# Nanobody swaps against a Pseudomonadota transporter

The starting design was a 114-residue nanobody (VHH), set against a Pseudomonadota protein annotated as a transporter, possibly just one domain of it.

Target: MSTPETPPPAPPASKPTQPRNPLHGVTLEAMVVGLADYFGWDELGQQIPIRCFQIDPSVGSSLKFLRKTPWAREKVESLYLFMLRDQRRNAQD

Starting nanobody: QVQLVESGGGLVQAGGSLRLSCAASGSISSIKYMGWYRQAPGKQRELVAAIGTDEPPYYADSVKGRFTLSRDNAKNTVYLQMNSLKPEDTAVYYCNVLAGGDYWGQGTQVTVSS

This is the structural model for those sequences.
């Protein structure tokens, strides 16, 4: 792979989140596990290009960084919502 | 829906300075994050600096003390002041904005010659 894809596919910019958090009850750990399972660590590190997803990634090391880093959690939440919409659309086919 | 205009890249000698700008416009509801990433040929894109809503800027270890990120909320613009530039800073720099969606700029080339 000579060049990673940037920017990512059109994220869900056209459908804003509801006033209440649609991720209510979803732990940060569940989001990271879900993203890693859906994308794989390599693609996750391309979608969110931060060190904890790119260099020796693991759920544990990612949680350490994300718990301290509110902007990174926002990016994780945004991608997780995109993933859920993509999964729902594919499941209805 | 959101347009990003990047500027300020170019060619500079090692030890020099550049200032990158990224202005967001369009249907902007609430900006949760603005930041800069970079990608050198043959390498993964990496975070350089980022700023959220109520926190100090975050910097990659490789740029701490040399780069300064600032944000002008009235203009929806983020600036990256890059001082003491090194050849290893050579890359395409991408602006990234999270504002109801995740938006990326087209990239601006920064080249640091020795």
């Amino acid at each position: 792979m000579s060049t990673p894809e940037t920017p990512p596919p059109a994220p869900p910019a056209s459908k804003p989140t509801q006033p209440r958090n649609p991720l209510h009850g979803v732990t940060l750990e569940a989001m990271v596990v879900g993203l890693a399972d859906y994308f794989g660590w390599d693609e996750l590190g391309q979608q969110i290009p931060i060190r904890c997803f790119q260099i020796d990634p693991s759920v544990g090391s990612s949680l350490k960084f994300l718990r301290k880093t509110p902007w990174a959690r926002e990016k994780v939440e945004s991608l997780y919502l995109f993933m859920l919409r993509d999964q729902r659309r594919n499941a209805q086919d | 829906q959101v347009q990003l205009v990047e500027s300020g890249g170019g060619l500079v000698q090692a030890g020099g300075s550049l200032r990158l700008s990224c202005a967001a416009s369009g249907s902007i509801s609430s900006i949760k994050y603005m930041g800069w990433y970079r990608q050198a040929p043959g390498k993964q894109r990496e975070l350089v600096a980022a700023i959220g809503t109520d926190e100090p800027p975050y910097y990659a270890d490789s740029v701490k003390g040399r780069f300064t990120l600032s944000r002008d909320n009235a203009k929806n613009t983020v600036y990256l002041q890059m001082n003491s530039l090194k050849p290893e800073d050579t890359a395409v720099y991408y602006c990234n904005v999270l504002a109801g969606g995740d938006y990326w700029g087209q990239g601006t080339q920064v080249t640091v010659s020795s």

Numbering is sequential along each chain, not by an antibody scheme. Every structure and effect on binding here came from computation, not experiment.

The binder's framework Y37, R45, L47 and W104 gathered around the target's loop residue P49, with L47 also meeting I50 and W71, while binder Q44 and R45 reached target Q54. The CDRs covered helical target residues: Y33, A50, E55 and Y58 contacted W71, and Y33, N96, L98 and D102 contacted K75.

Each step altered the incumbent, the best design up to then, and was compared with it.

## 1. G52L

Binder G52, in CDR2, only grazed target W71. With G52L, the binder was predicted to grip the target worse. The variant could not be placed reliably. Leucine may have needed room that glycine, lacking a side chain, did not.

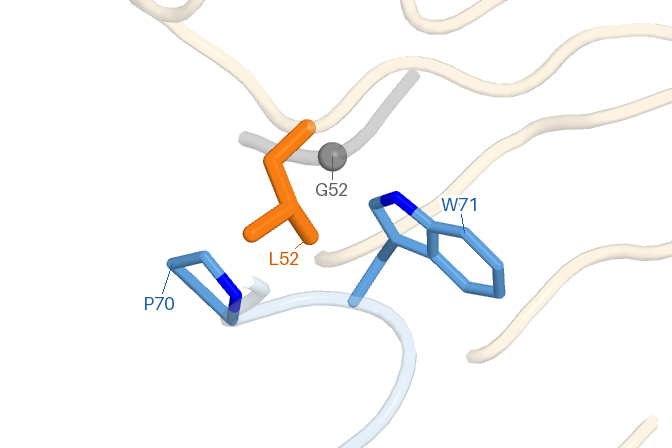
G52L beside target P70 and W71, with the old side chain gray, the new one orange and target residues blue. The close-ups each come from a single predicted structure, whose polar contacts are dashed; some don't hold up in repeat predictions, and the text doesn't count them.

## 2. N96Y

Binder N96, in CDR3, hydrogen-bonded to target K75. The computed outcome of N96Y was a steep decline in binding. No dependable pose emerged. A bulky ring probably could not reproduce the short amide's approach to the lysine.

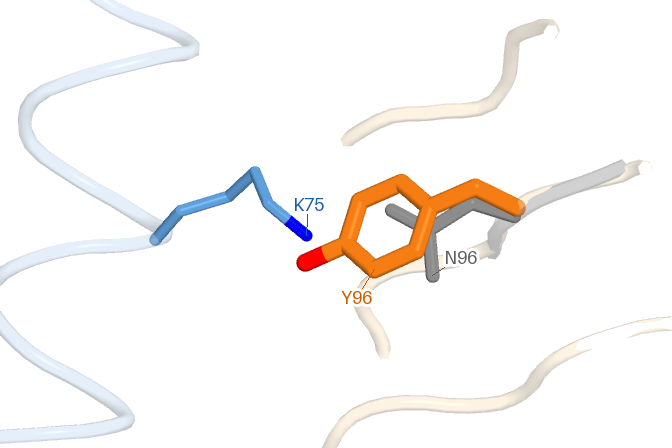
N96Y near target K75, with the variant laid onto the incumbent's pose.

## 3. L98Q

Binder L98, in CDR3, rested against target E74 and K75. The binder with L98Q was expected to bind less avidly than the incumbent. Glutamine hydrogen-bonded to target S78 but gave up that packing. Leucine's fit against the carbon stems of the charged residues was apparently worth more than the new bond.

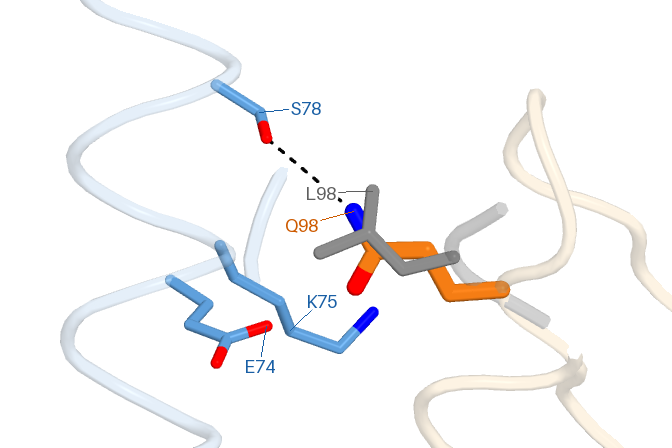
L98Q with target E74, K75 and S78.

## 4. Y58R

Binder Y58, in CDR2, lay against target F65 and W71. Once Y58R was made, the modelled grip was far looser than the incumbent's. The binding position became uncertain. A flexible, charged arginine was likely a poor substitute for a ring among aromatic neighbours.

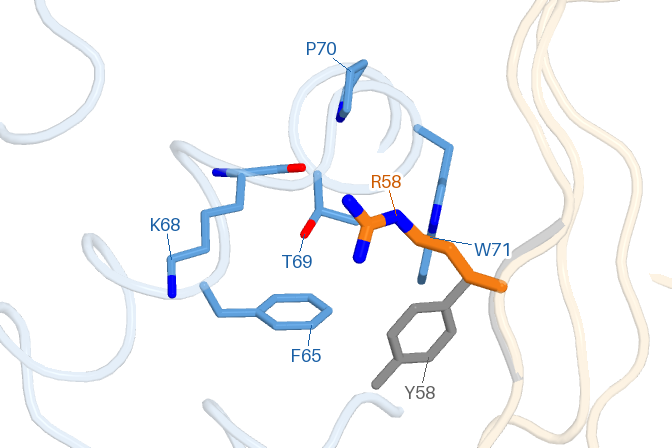
Y58R, laid onto the incumbent's pose, with target F65, K68, T69, P70 and W71.

## 5. K32M

Binder K32, in CDR1, brushed target E74. On swapping in methionine, predicted binding suffered. No trustworthy pose was found. Methionine has similar length but no charge, so an attraction to the glutamate may have mattered despite the light contact.

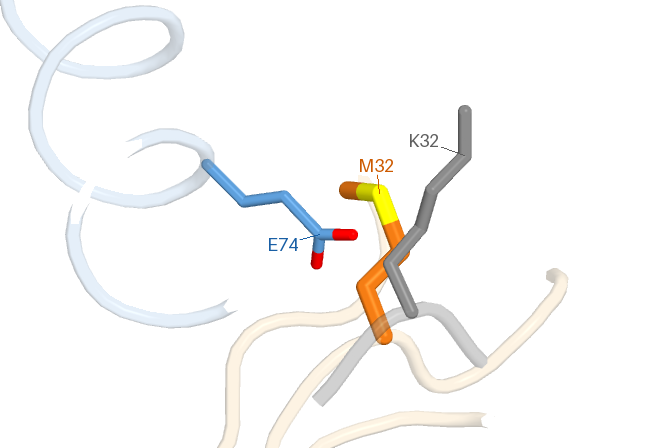
K32M beside target E74.

## 6. A50S+D102E

Binder A50, in CDR2, sat against target W71, and D102, in CDR3, formed a salt bridge with target K75. With A50S+D102E, the binder was predicted to hold the target less well. Its placement was unresolved. A hydroxyl beside the tryptophan or an overlong acid could have been responsible, but the two were not separated.

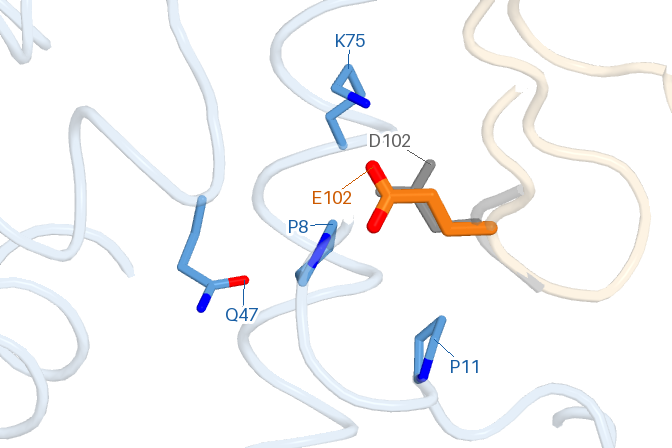
D102E, laid onto the incumbent's pose, with target P8, P11, Q47 and K75.

## 7. G52V+Y58G

Binder G52 skimmed target W71, while Y58 leaned on F65 and W71. The computed result of G52V+Y58G was a large drop in binding, with no reliable pose. Added bulk at 52 and a missing ring at 58 echoed steps 1 and 4, so both may have contributed.

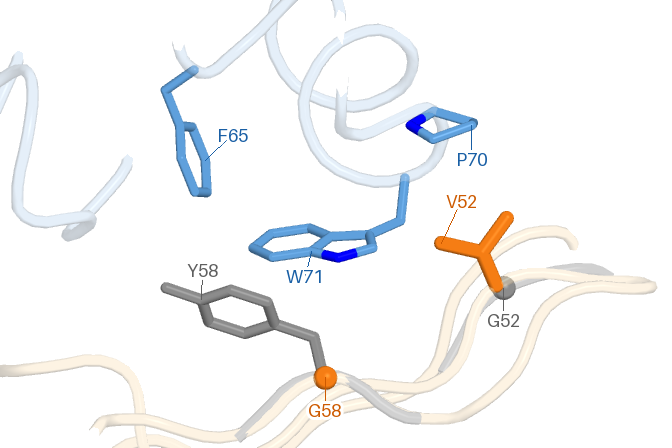
G52V+Y58G, laid onto the incumbent's pose, with target F65, P70 and W71.

## 8. G100S

Binder G100, in CDR3, had no lasting contact with the target. The binder with G100S was expected to bind more avidly, and it became the incumbent. Serine made no lasting contact either, so the contacts did not explain the gain. It may have made the loop less flexible.

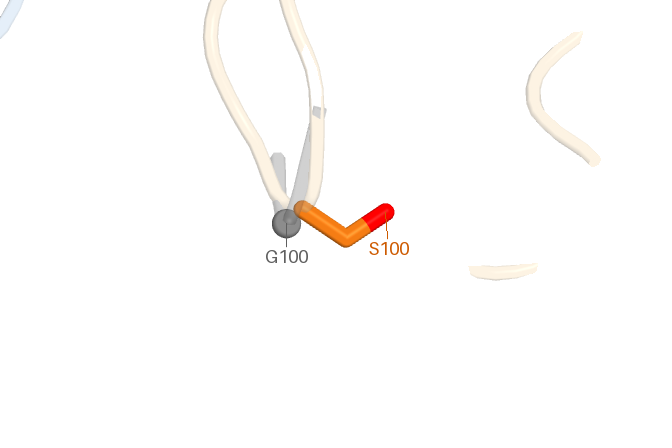
G100S, with no target residue close enough to draw.

## 9. T53R

Binder T53, in CDR2, did not consistently touch the target. Once T53R was made, the modelled grip was tighter, and the swap was carried forward alongside G100S. Arginine found no steady partner either. Longer-range attraction to target E74 was a possible reason, though no contact established it.

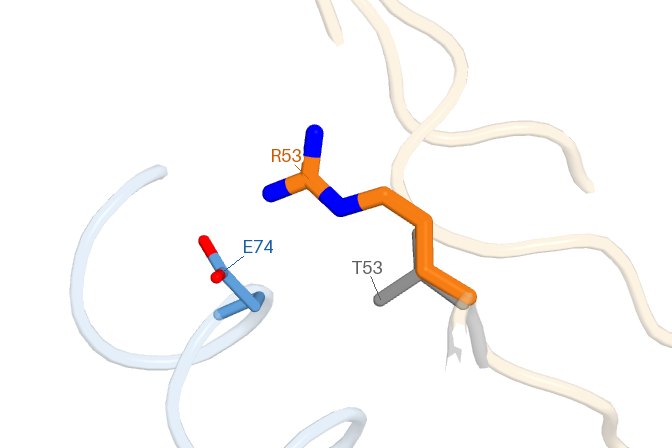
T53R with target E74.

## 10. N96D+L98V

Binder N96 hydrogen-bonded to target K75, and L98 now rested on S78 as well as E74 and K75. For N96D+L98V, predicted binding weakened.

D96 lay against K75 and formed a salt bridge with it, but V98 only grazed E74 and K75. Binder K32 also settled against target E74, and binder Q44 gained a hydrogen bond to target Q54. The shorter valine's lost packing may have outweighed these additions, although aspartate was never tested alone.

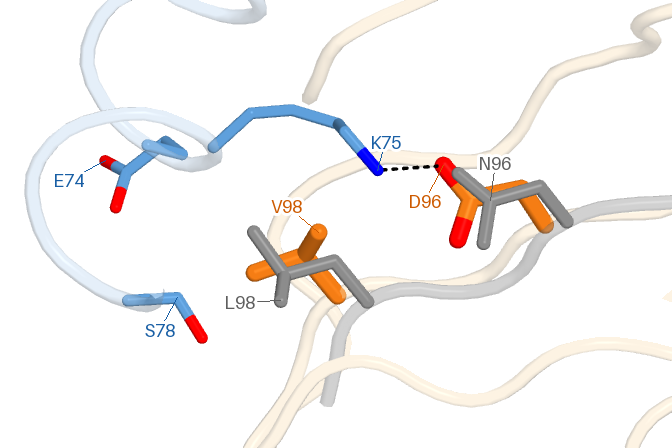
N96D+L98V with target E74, K75 and S78.

## 11. Y33N+D54N

Binder Y33, in CDR1, pressed against target W71 and K75, while binder D54, in CDR2, had no regular partner. With Y33N+D54N, the binder was predicted to grip far better, and this variant became the incumbent.

N33 still lay against W71 and added hydrogen bonds to its backbone and to target E74. N54 stayed out of steady contact. The compact amide may have suited these polar groups better than tyrosine did, and removing a negative charge at 54 may also have helped. Neither swap could be credited alone.

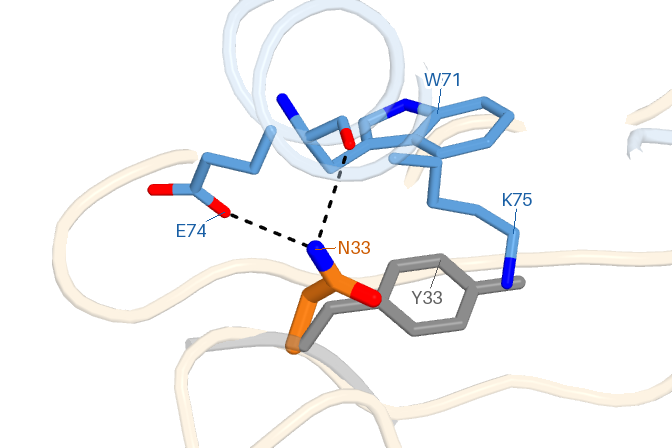
Y33N with target W71, E74 and K75.

## 12. L98Y

Binder L98 spanned target E74, K75 and S78. The computed effect of L98Y was a sharp fall in binding.

Tyrosine met E74 and S78 and hydrogen-bonded to S78, but lost K75. Binder N33 also lost its hydrogen bonds to the W71 backbone and E74, and binder E55 stopped resting against target W71. The larger ring seemed to have shifted the surrounding interface.

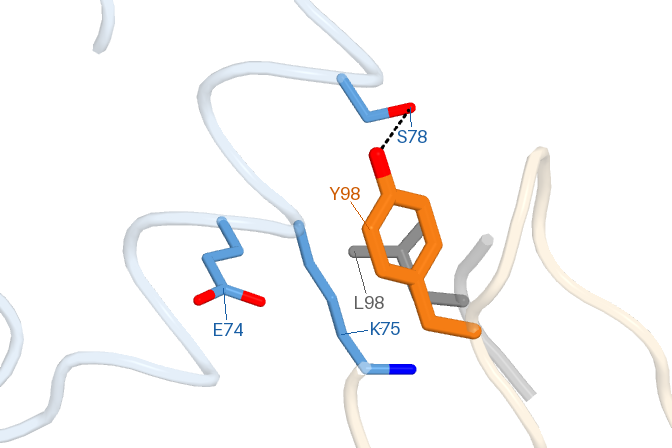
L98Y with target E74, K75 and S78.

## 13. L98R

Binder L98 again started against target E74, K75 and S78. The binder with L98R was expected to bind much less avidly than the incumbent. It had no convincing pose. Arginine might have paired with E74, but its length and its positive charge near K75 probably counted against it.

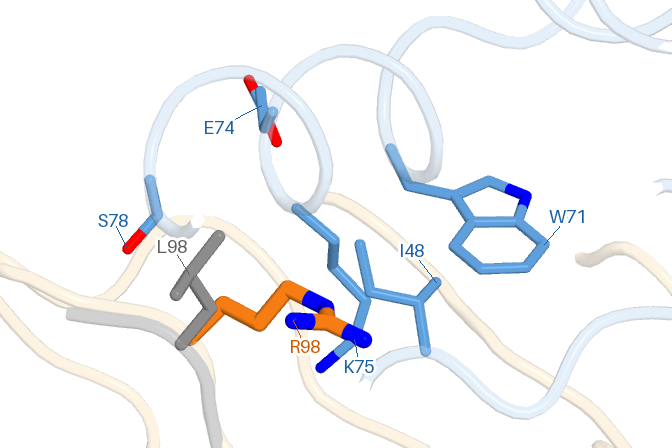
L98R, laid onto the incumbent's pose, with target I48, W71, E74, K75 and S78.

## 14. Y58V+D102G

Binder Y58 contacted target F65 and W71, and D102 paired with target K75. Once Y58V+D102G was made, the modelled hold was much looser. The complex could not be modelled with confidence. The swaps removed both an aromatic ring and a salt-bridging acid, and either loss could have been costly.

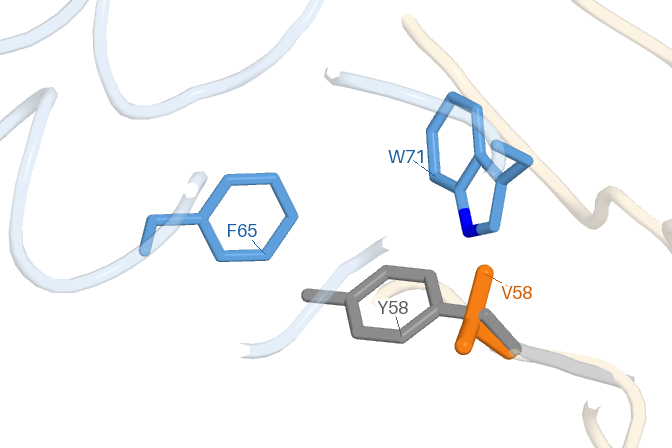
Y58V, laid onto the incumbent's pose, with target F65 and W71.

## 15. K32L+L98I

Binder K32 lightly touched target E74, while L98 covered E74, K75 and S78. Under K32L+L98I, predicted binding suffered badly, and the pose was left in doubt. Position 32 again lost its charge, and isoleucine, branching closer to the backbone, may have fitted less well than leucine. Their shares of the loss were unknown.

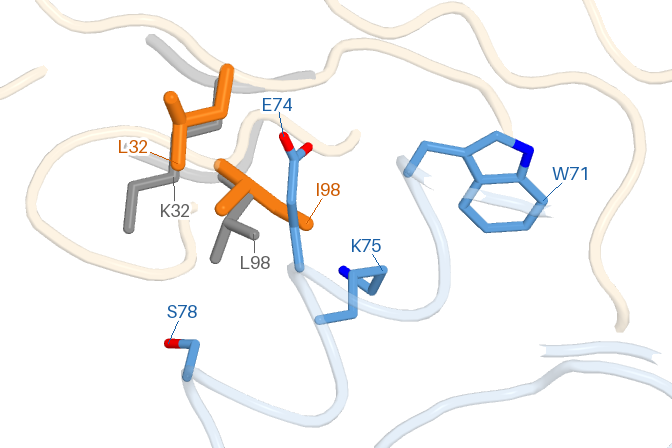
K32L+L98I, laid onto the incumbent's pose, with target W71, E74, K75 and S78.

## 16. N33H+A50E

Binder N33 hydrogen-bonded to target E74 and the W71 backbone, and both N33 and A50 lay against W71. With N33H+A50E, the binder was predicted to grip worse.

Histidine kept those interactions and added packing against E74 and K75. E50 still met W71, and binder K32 moved against E74. The contacts alone did not explain the decline. Burying a charged glutamate beside the tryptophan was a plausible cost, but histidine could not be ruled out.

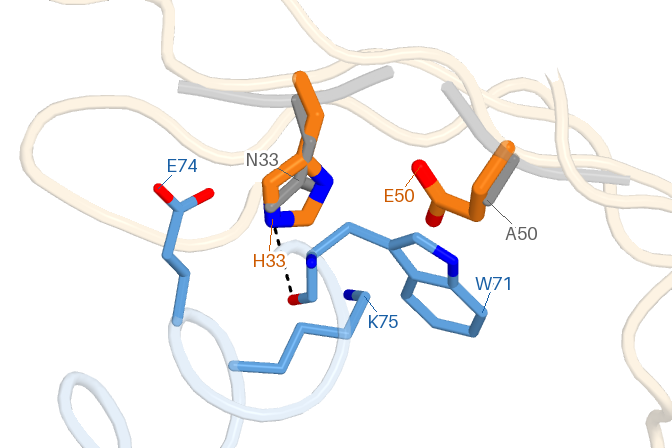
N33H+A50E with target W71, E74 and K75.

## What the target wants

The best design, from step 11, carried Y33N+T53R+D54N+G100S. It was predicted to bind far better than the start, with a confidently modelled interface.

Final nanobody: QVQLVESGGGLVQAGGSLRLSCAASGSISSIKNMGWYRQAPGKQRELVAAIGRNEPPYYADSVKGRFTLSRDNAKNTVYLQMNSLKPEDTAVYYCNVLASGDYWGQGTQVTVSS

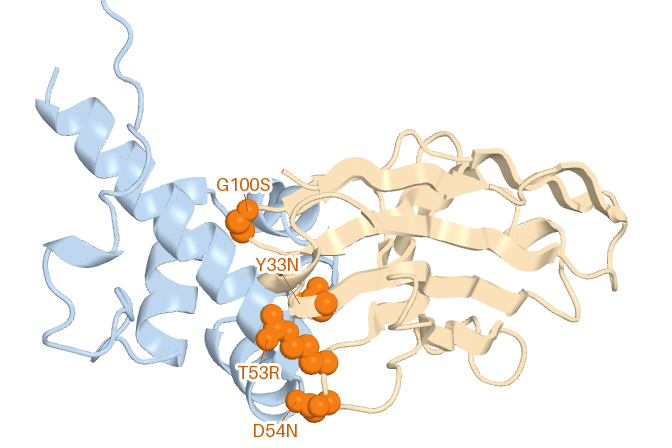
The final complex, with the target pale blue, the binder pale orange and side chains that differ from the start as orange spheres.

The predictions favored surrounding target W71 with an aromatic ring at binder 58, glycine at 52, alanine at 50 and a compact hydrogen-bonding residue at 33, though the support for 50 and 33 came only from paired swaps. Along target E74, K75 and S78, they favored leucine at binder 98, short polar partners for the lysine (N96 and D102), and a positive charge at 32.

Binder S100 and R53 improved predicted binding without steady contacts, and N54 came along with N33. Binder E55 and the framework contacts around target P49, I50 and Q54 were part of the final interface but were never varied.

The changes to avoid, by these predictions, were adding bulk at 52 or 96, removing the ring at 58 or the charge at 32, and trading leucine's fit at 98 for a new hydrogen bond or charge.